Editing a nanobody against a peanut protein

The target was a No apical meristem-associated C-terminal domain-containing protein from peanut, Arachis hypogaea, possibly just one domain of it. Its site was largely helical, running from R37 to the end of the chain and mixing hydrophobic residues with charged and polar ones.

Target sequence: MSEDFSERKSSVVKKLSLMEDIKNVREKELMDREKEREMDMQILNADTSTMSEKRRALHEIACEKIIAKWFT

Starting nanobody: QVQLQESGGGLVQAGGSLRLSCAASERLSDIFGVGWFRQAPGREREFLAQIFRNHGITYYAESVKDRTTISRDNAKNTVYLEMNNLNADDTGIYFCAAVRGIGGGRAEYYDYWGQGTQVTVSS

Co-folded model of the target and the binder:
Amino acid sequence: MSEDFSERKSSVVKKLSLMEDIKNVREKELMDREKEREMDMQILNADTSTMSEKRRALHEIACEKIIAKWFT
Amino acid sequence: QVQLQESGGGLVQAGGSLRLSCAASERLSDIFGVGWFRQAPGREREFLAQIFRNHGITYYAESVKDRTTISRDNAKNTVYLEMNNLNADDTGIYFCAAVRGIGGGRAEYYDYWGQGTQVTVSS
Repeated sequence: MSEDFSERKSSVVKKLSLMEDIKNVREKELMDREKEREMDMQILNADTSTMSEKRRALHEIACEKIIAKWFT
Repeated sequence: QVQLQESGGGLVQAGGSLRLSCAASERLSDIFGVGWFRQAPGREREFLAQIFRNHGITYYAESVKDRTTISRDNAKNTVYLEMNNLNADDTGIYFCAAVRGIGGGRAEYYDYWGQGTQVTVSS
């Protein structure tokens, strides 16, 4: 006949908890994107004059991957 | 603040090649990237290629990558665009443009633009 008010209250609490979890995941995702952008800029701005030839070659590959992201 | 001057345009026969130059008023090492665009009559500017300060990395638009080469001469502060196997669809005004910040490919990312040089492909 009628639902237990305890069951309805529990459902609302679960929904609110899910909404908070979704918010937290999105905030984490935004922070991760900003950290990735900061790391990318550090790589792009690194002084290559002090690098060995092997390190410069690896740095070039990293730069290529970063640059490719801007065009996709 | 950065001034760019294109040269090398003109009339080219179909099947021929173009070689354009873009002279910059500053050292290329102080410019994040230099790109080339073109604009056909009645169309929007189309990205062609960019060369980056970082290792001289190049990026090409898919539609032209198989017949296009971008290069630079840091001593002359000049960027070059070569394109082979031209056809009538390649007719338009060719622009070089500079990105001082980051980015490339979309026209709004470019801070400075040259005046453009006309390329006309005839049969």

Numbering is sequential along each chain, with no antibody scheme applied. All structures and outcomes here were computed, and no affinity was measured. Each variant was made from the working design, the best up to that point, and compared with it. Edits always refer to the binder.

G105R, in CDR3, ranked better and became the working design. The glycine had only grazed target F71, whereas the arginine packed against it, probably because its long side chain could reach the ring. The pose also shifted: binder Q50 joined in at F71, while binder F32 and F52 left target W70. The gain may therefore have extended beyond one contact.

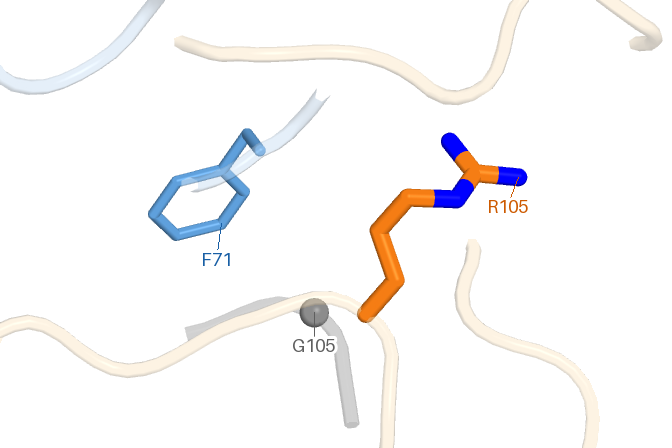
G105R beside target F71, with the old binder laid onto the new pose, the old side chain gray, the new one orange and target residues blue. Throughout, dashed lines are the polar contacts of just the one model drawn; the text follows the consensus of the predictions, so the two can differ.

I102Y, also in CDR3, was predicted to be deleterious. Isoleucine had nestled among target R37, D40, M41, L44 and W70, but tyrosine kept only W70. In this setting, the compact branched side chain seemed to fit the patch better than a broad ring.

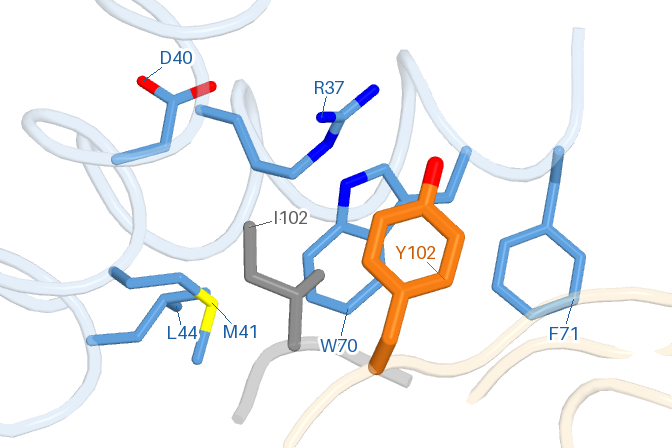
I102Y with target R37, D40, M41, L44, W70 and F71.

H55N + I102L + G104P ranked far worse. No reliable pose emerged, so only the old contacts could be read. In CDR2, H55 had packed on target R56 and E60 and hydrogen-bonded to H59. Shortening it, reshaping residue 102 or stiffening CDR3 with proline could each have contributed.

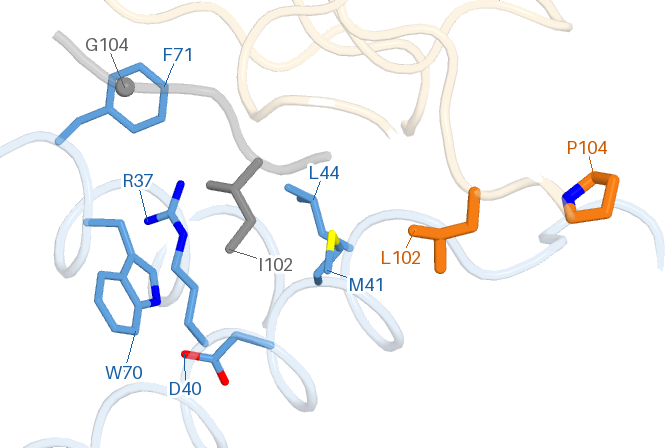
I102L and G104P laid onto the earlier pose, near target R37, M41, W70 and F71.

G101P + I102Y + G104T + R105K was computed to be strongly unfavorable, and its placement was uncertain too. Both CDR3 glycines had made only marginal contact, G101 with target M41 and N45 and G104 with F71. Glycine permits backbone turns that other residues resist, so they may have mattered for loop shape, although the two other edits confounded that reading.

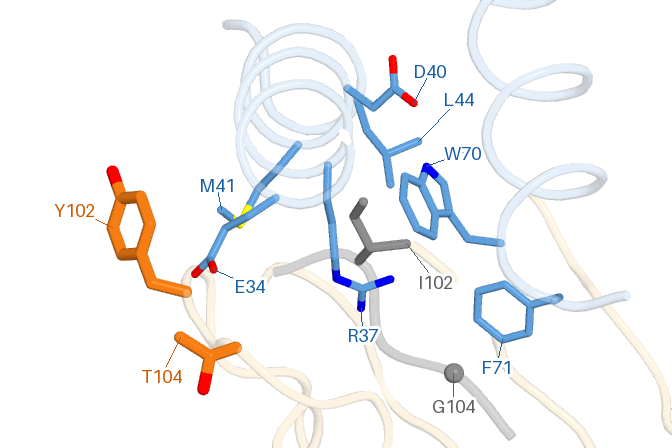
I102Y and G104T laid onto the earlier pose, near target R37, M41, W70 and F71.

F32L, in CDR1, ranked worse. Phenylalanine had packed on target N45, and leucine kept that contact while adding L44. The contacts did not explain the decline.

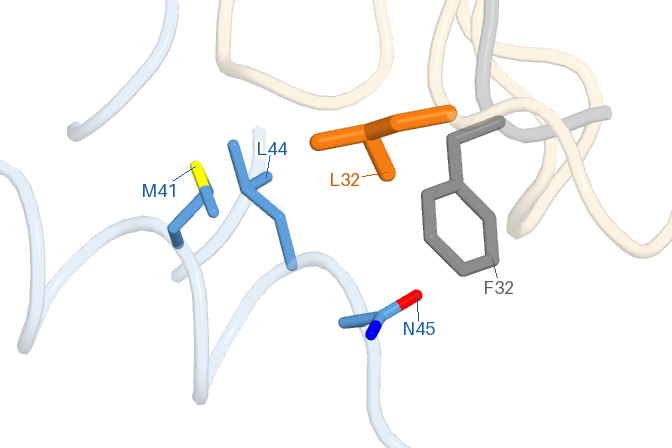
F32L with target M41, L44 and N45.

F52Y + G101S + I102V + R105G was predicted to be deleterious. In CDR2, tyrosine 52 kept target I67 and F71 but exchanged L44 for W70, and serine 101 only brushed M41. The smaller valine 102 held just M41 of isoleucine's broad patch, while glycine 105 gave up the packing on F71. Thinner CDR3 packing was a plausible cause.

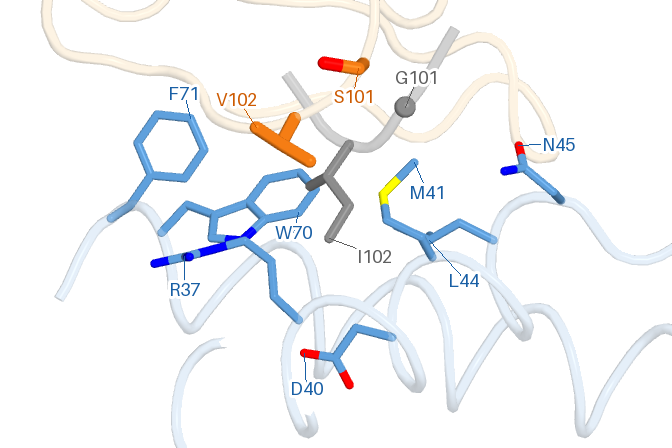
I102V and G101S with target R37, D40, M41, L44, N45 and W70.

I57A + R100K + G104I + R105G ranked much worse, and the complex could not be modelled with confidence. I57, in CDR2, had lain across target E60, C63, E64 and I67, a stretch alanine is probably too small to cover. R100 had scarcely reached M41 and N45. The loss of R105 and the added bulk at 104 were also suspects.

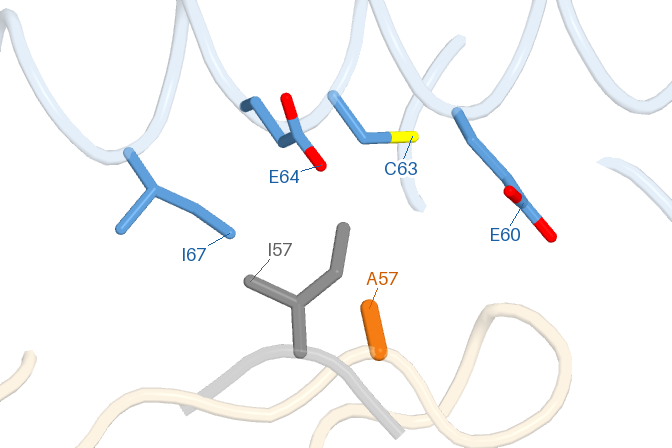
I57A with target E60, C63, E64 and I67.

I57P + G103F + R105Q was computed to be highly unfavorable, with no dependable pose. The backbone of G103 had hydrogen-bonded to target R37, an arrangement that a large ring might disturb. Proline could also have distorted CDR2, and glutamine offered less reach toward F71.

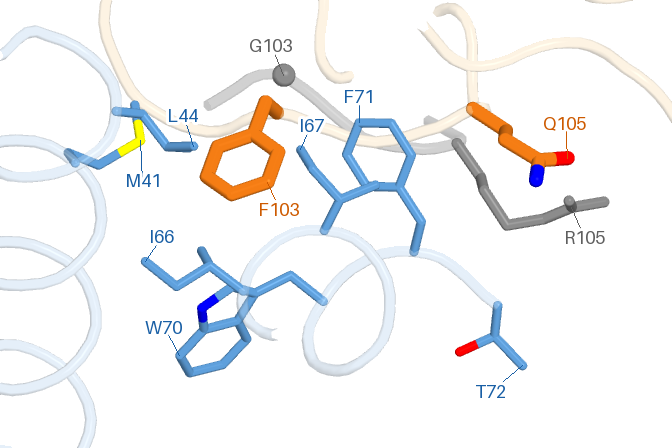
G103F and R105Q near target M41, L44, W70, F71 and T72.

F52Q + R100H + G101L ranked far worse and again left the binder's position unresolved. F52 had packed among target L44, I67 and F71, a hydrophobic surface unlikely to suit a polar amide. The two CDR3 edits prevented assigning the loss to it alone.

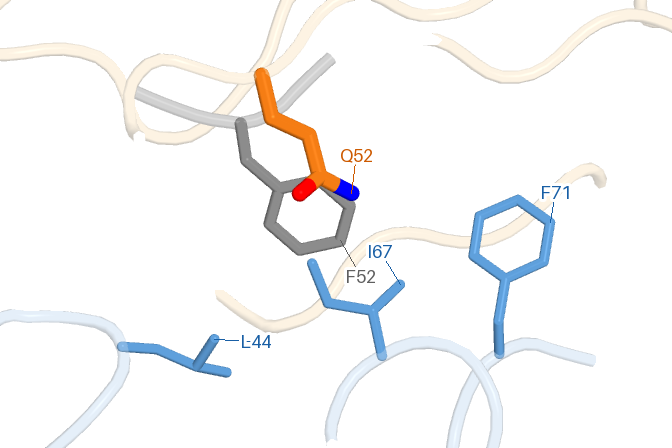
F52Q with target L44, I67 and F71.

F32L + N54P + Y59M + I102Y was predicted to be beneficial and became the working design. Leucine 32 moved from target N45 to M41 and W70. In CDR2, proline 54 traded hydrogen bonds to the backbone of target L44 and A46 for packing on C63. Methionine 59 kept I67 and F71 but lost tyrosine's hydrogen bond to the F71 backbone, and tyrosine 102 again packed only on W70.

F32L and I102Y had each ranked worse alone, so their effects apparently depended on context. The CDR2 edits may have reseated the loops or simply outweighed those losses, but neither was tested separately.

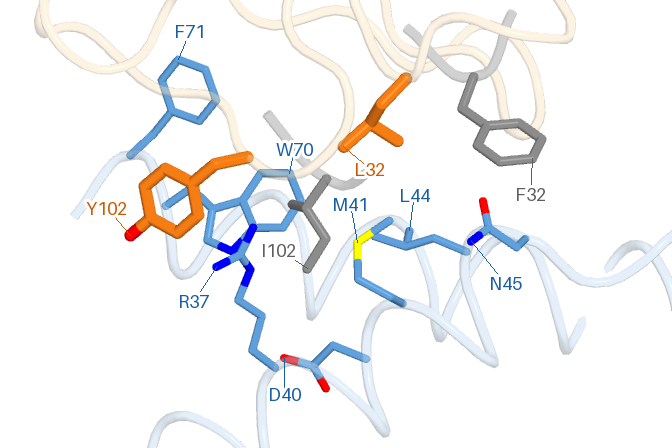
I102Y and F32L with target R37, M41, L44, N45 and W70.

L32I + G101D + Y102L + G104A ranked far worse. Leucine 102 spread over target R37, D40, M41, L44, W70 and F71, but isoleucine 32 lost W70, aspartate 101 lost glycine's backbone hydrogen bond to R37, and alanine 104 made no stable contact. Elsewhere, framework F47 left F71 and binder R106 approached the like-charged target R33. Wider packing at one position did not make up for the rest.

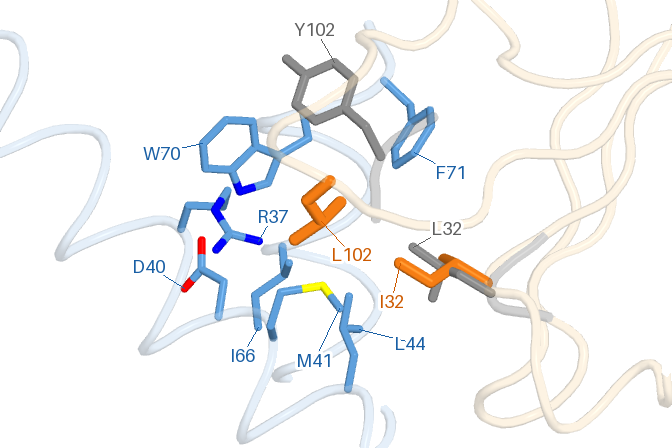
Y102L and L32I with target R37, D40, M41, L44, W70 and F71.

R53K, in CDR2, was predicted to be neutral, and the working design stayed unchanged. Lysine hydrogen-bonded to target N45 as arginine had, suggesting that either long donor could serve.

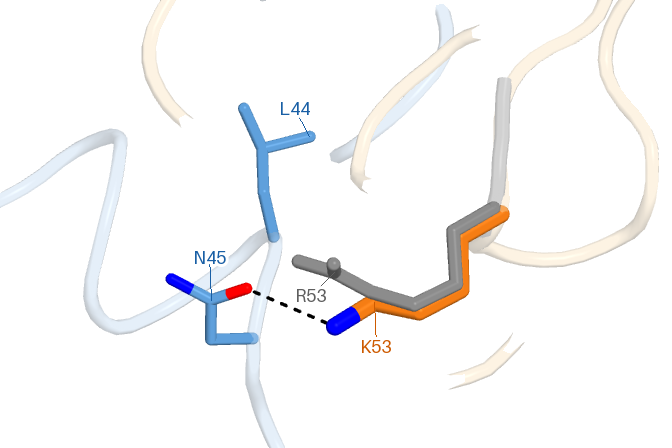
R53K with target L44 and N45.

H55P + M59Y + Y102L was computed to be very unfavorable, and no trustworthy pose was found. H55 had packed on target R56, H59, E60 and C63, with hydrogen bonds to H59 and the E60 backbone. Proline cannot supply such side-chain bonds, though the edits at 59, beside I67 and F71, and at 102, beside W70, may have shared responsibility.

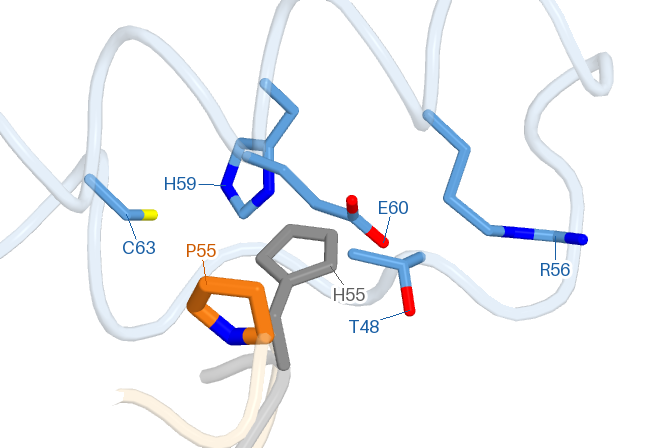
H55P with target R56, H59, E60 and C63.

F52L ranked far worse. Leucine kept target I67 and W70 but lost F71, and binder L32 also slipped off W70. Since this edit stood alone, it suggested that hydrophobicity was not enough here and that the ring's reach and flat face mattered.

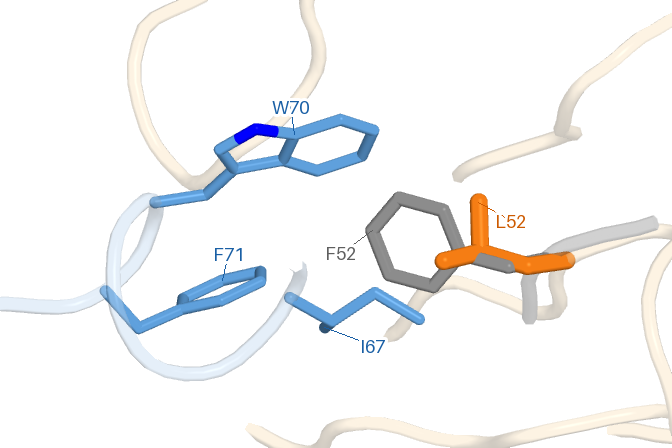
F52L with target I67, W70 and F71.

R53K + H55Y + V99A was computed to be favorable and became the working design. Lysine 53 kept the hydrogen bond to target N45. Tyrosine 55 retained histidine's bond to H59 and its packing on H59, E60 and C63, while bonding to the backbone of R56 instead of E60. Residue 99, in CDR3, made no lasting contact before or after. Binder Y102 gained packing and a backbone hydrogen bond at target R37, while L32 and F52 left W70. With R53K neutral alone, the longer ring at 55 was a plausible contributor, but an indirect effect of V99A remained possible.

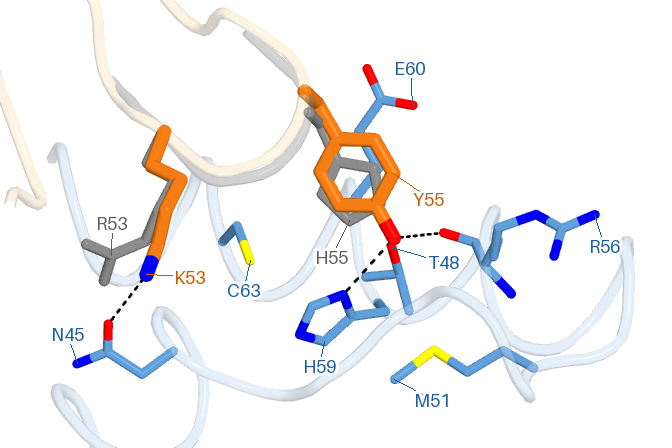
H55Y and R53K with target N45, R56, H59, E60 and C63.

Q50R, in CDR2, was predicted to be deleterious. Both side chains packed on target F71, but binder Y102 lost its hydrogen bonds to the R37 and M41 backbone and its contact with I66. The larger, charged residue may have nudged CDR3 out of place.

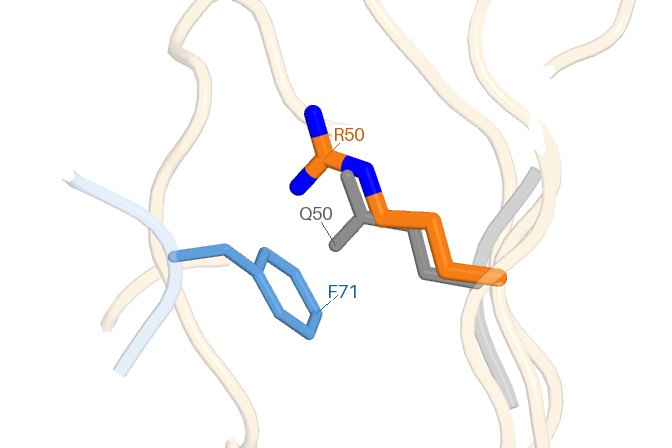
Q50R beside target F71.

The best design overall carried F32L + R53K + N54P + H55Y + Y59M + V99A + I102Y + G105R. It ranked far better than the start, and its interface was predicted with confidence.

Final nanobody: QVQLQESGGGLVQAGGSLRLSCAASERLSDILGVGWFRQAPGREREFLAQIFKPYGITMYAESVKDRTTISRDNAKNTVYLEMNNLNADDTGIYFCAAARGYGGRRAEYYDYWGQGTQVTVSS

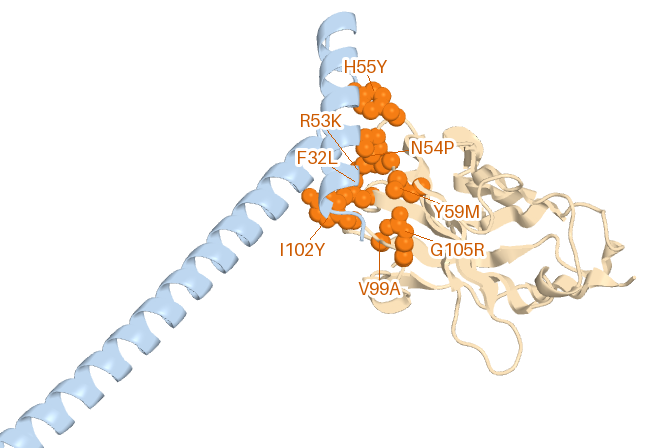
The final complex, with the target pale blue, the binder pale orange and side chains that differ from the start shown as orange spheres.

The predictions favored a binder that surrounded target F71, using F47, Q50, F52, M59 and R105. The clearest single-edit evidence was for phenylalanine over leucine at 52, arginine over glycine at 105 and glutamine over arginine at 50. Along the target's R56 to I67 stretch, the favored design placed a hydrogen-bonding ring at 55 and hydrophobic side chains at 54 and 57. Target N45 accepted arginine or lysine at 53. Leucine 32 covered target L44, and tyrosine 102 spanned R37, M41, L44, I66 and W70, but both were favored only in company with other edits.

The predictions argued against losing the ring at 52 or putting arginine at 50. Every variant that replaced a glycine at 101, 103 or 104, put asparagine or proline at 55, or removed I57 also ranked worse, though always with other edits present, so those positions call for caution rather than a firm rule.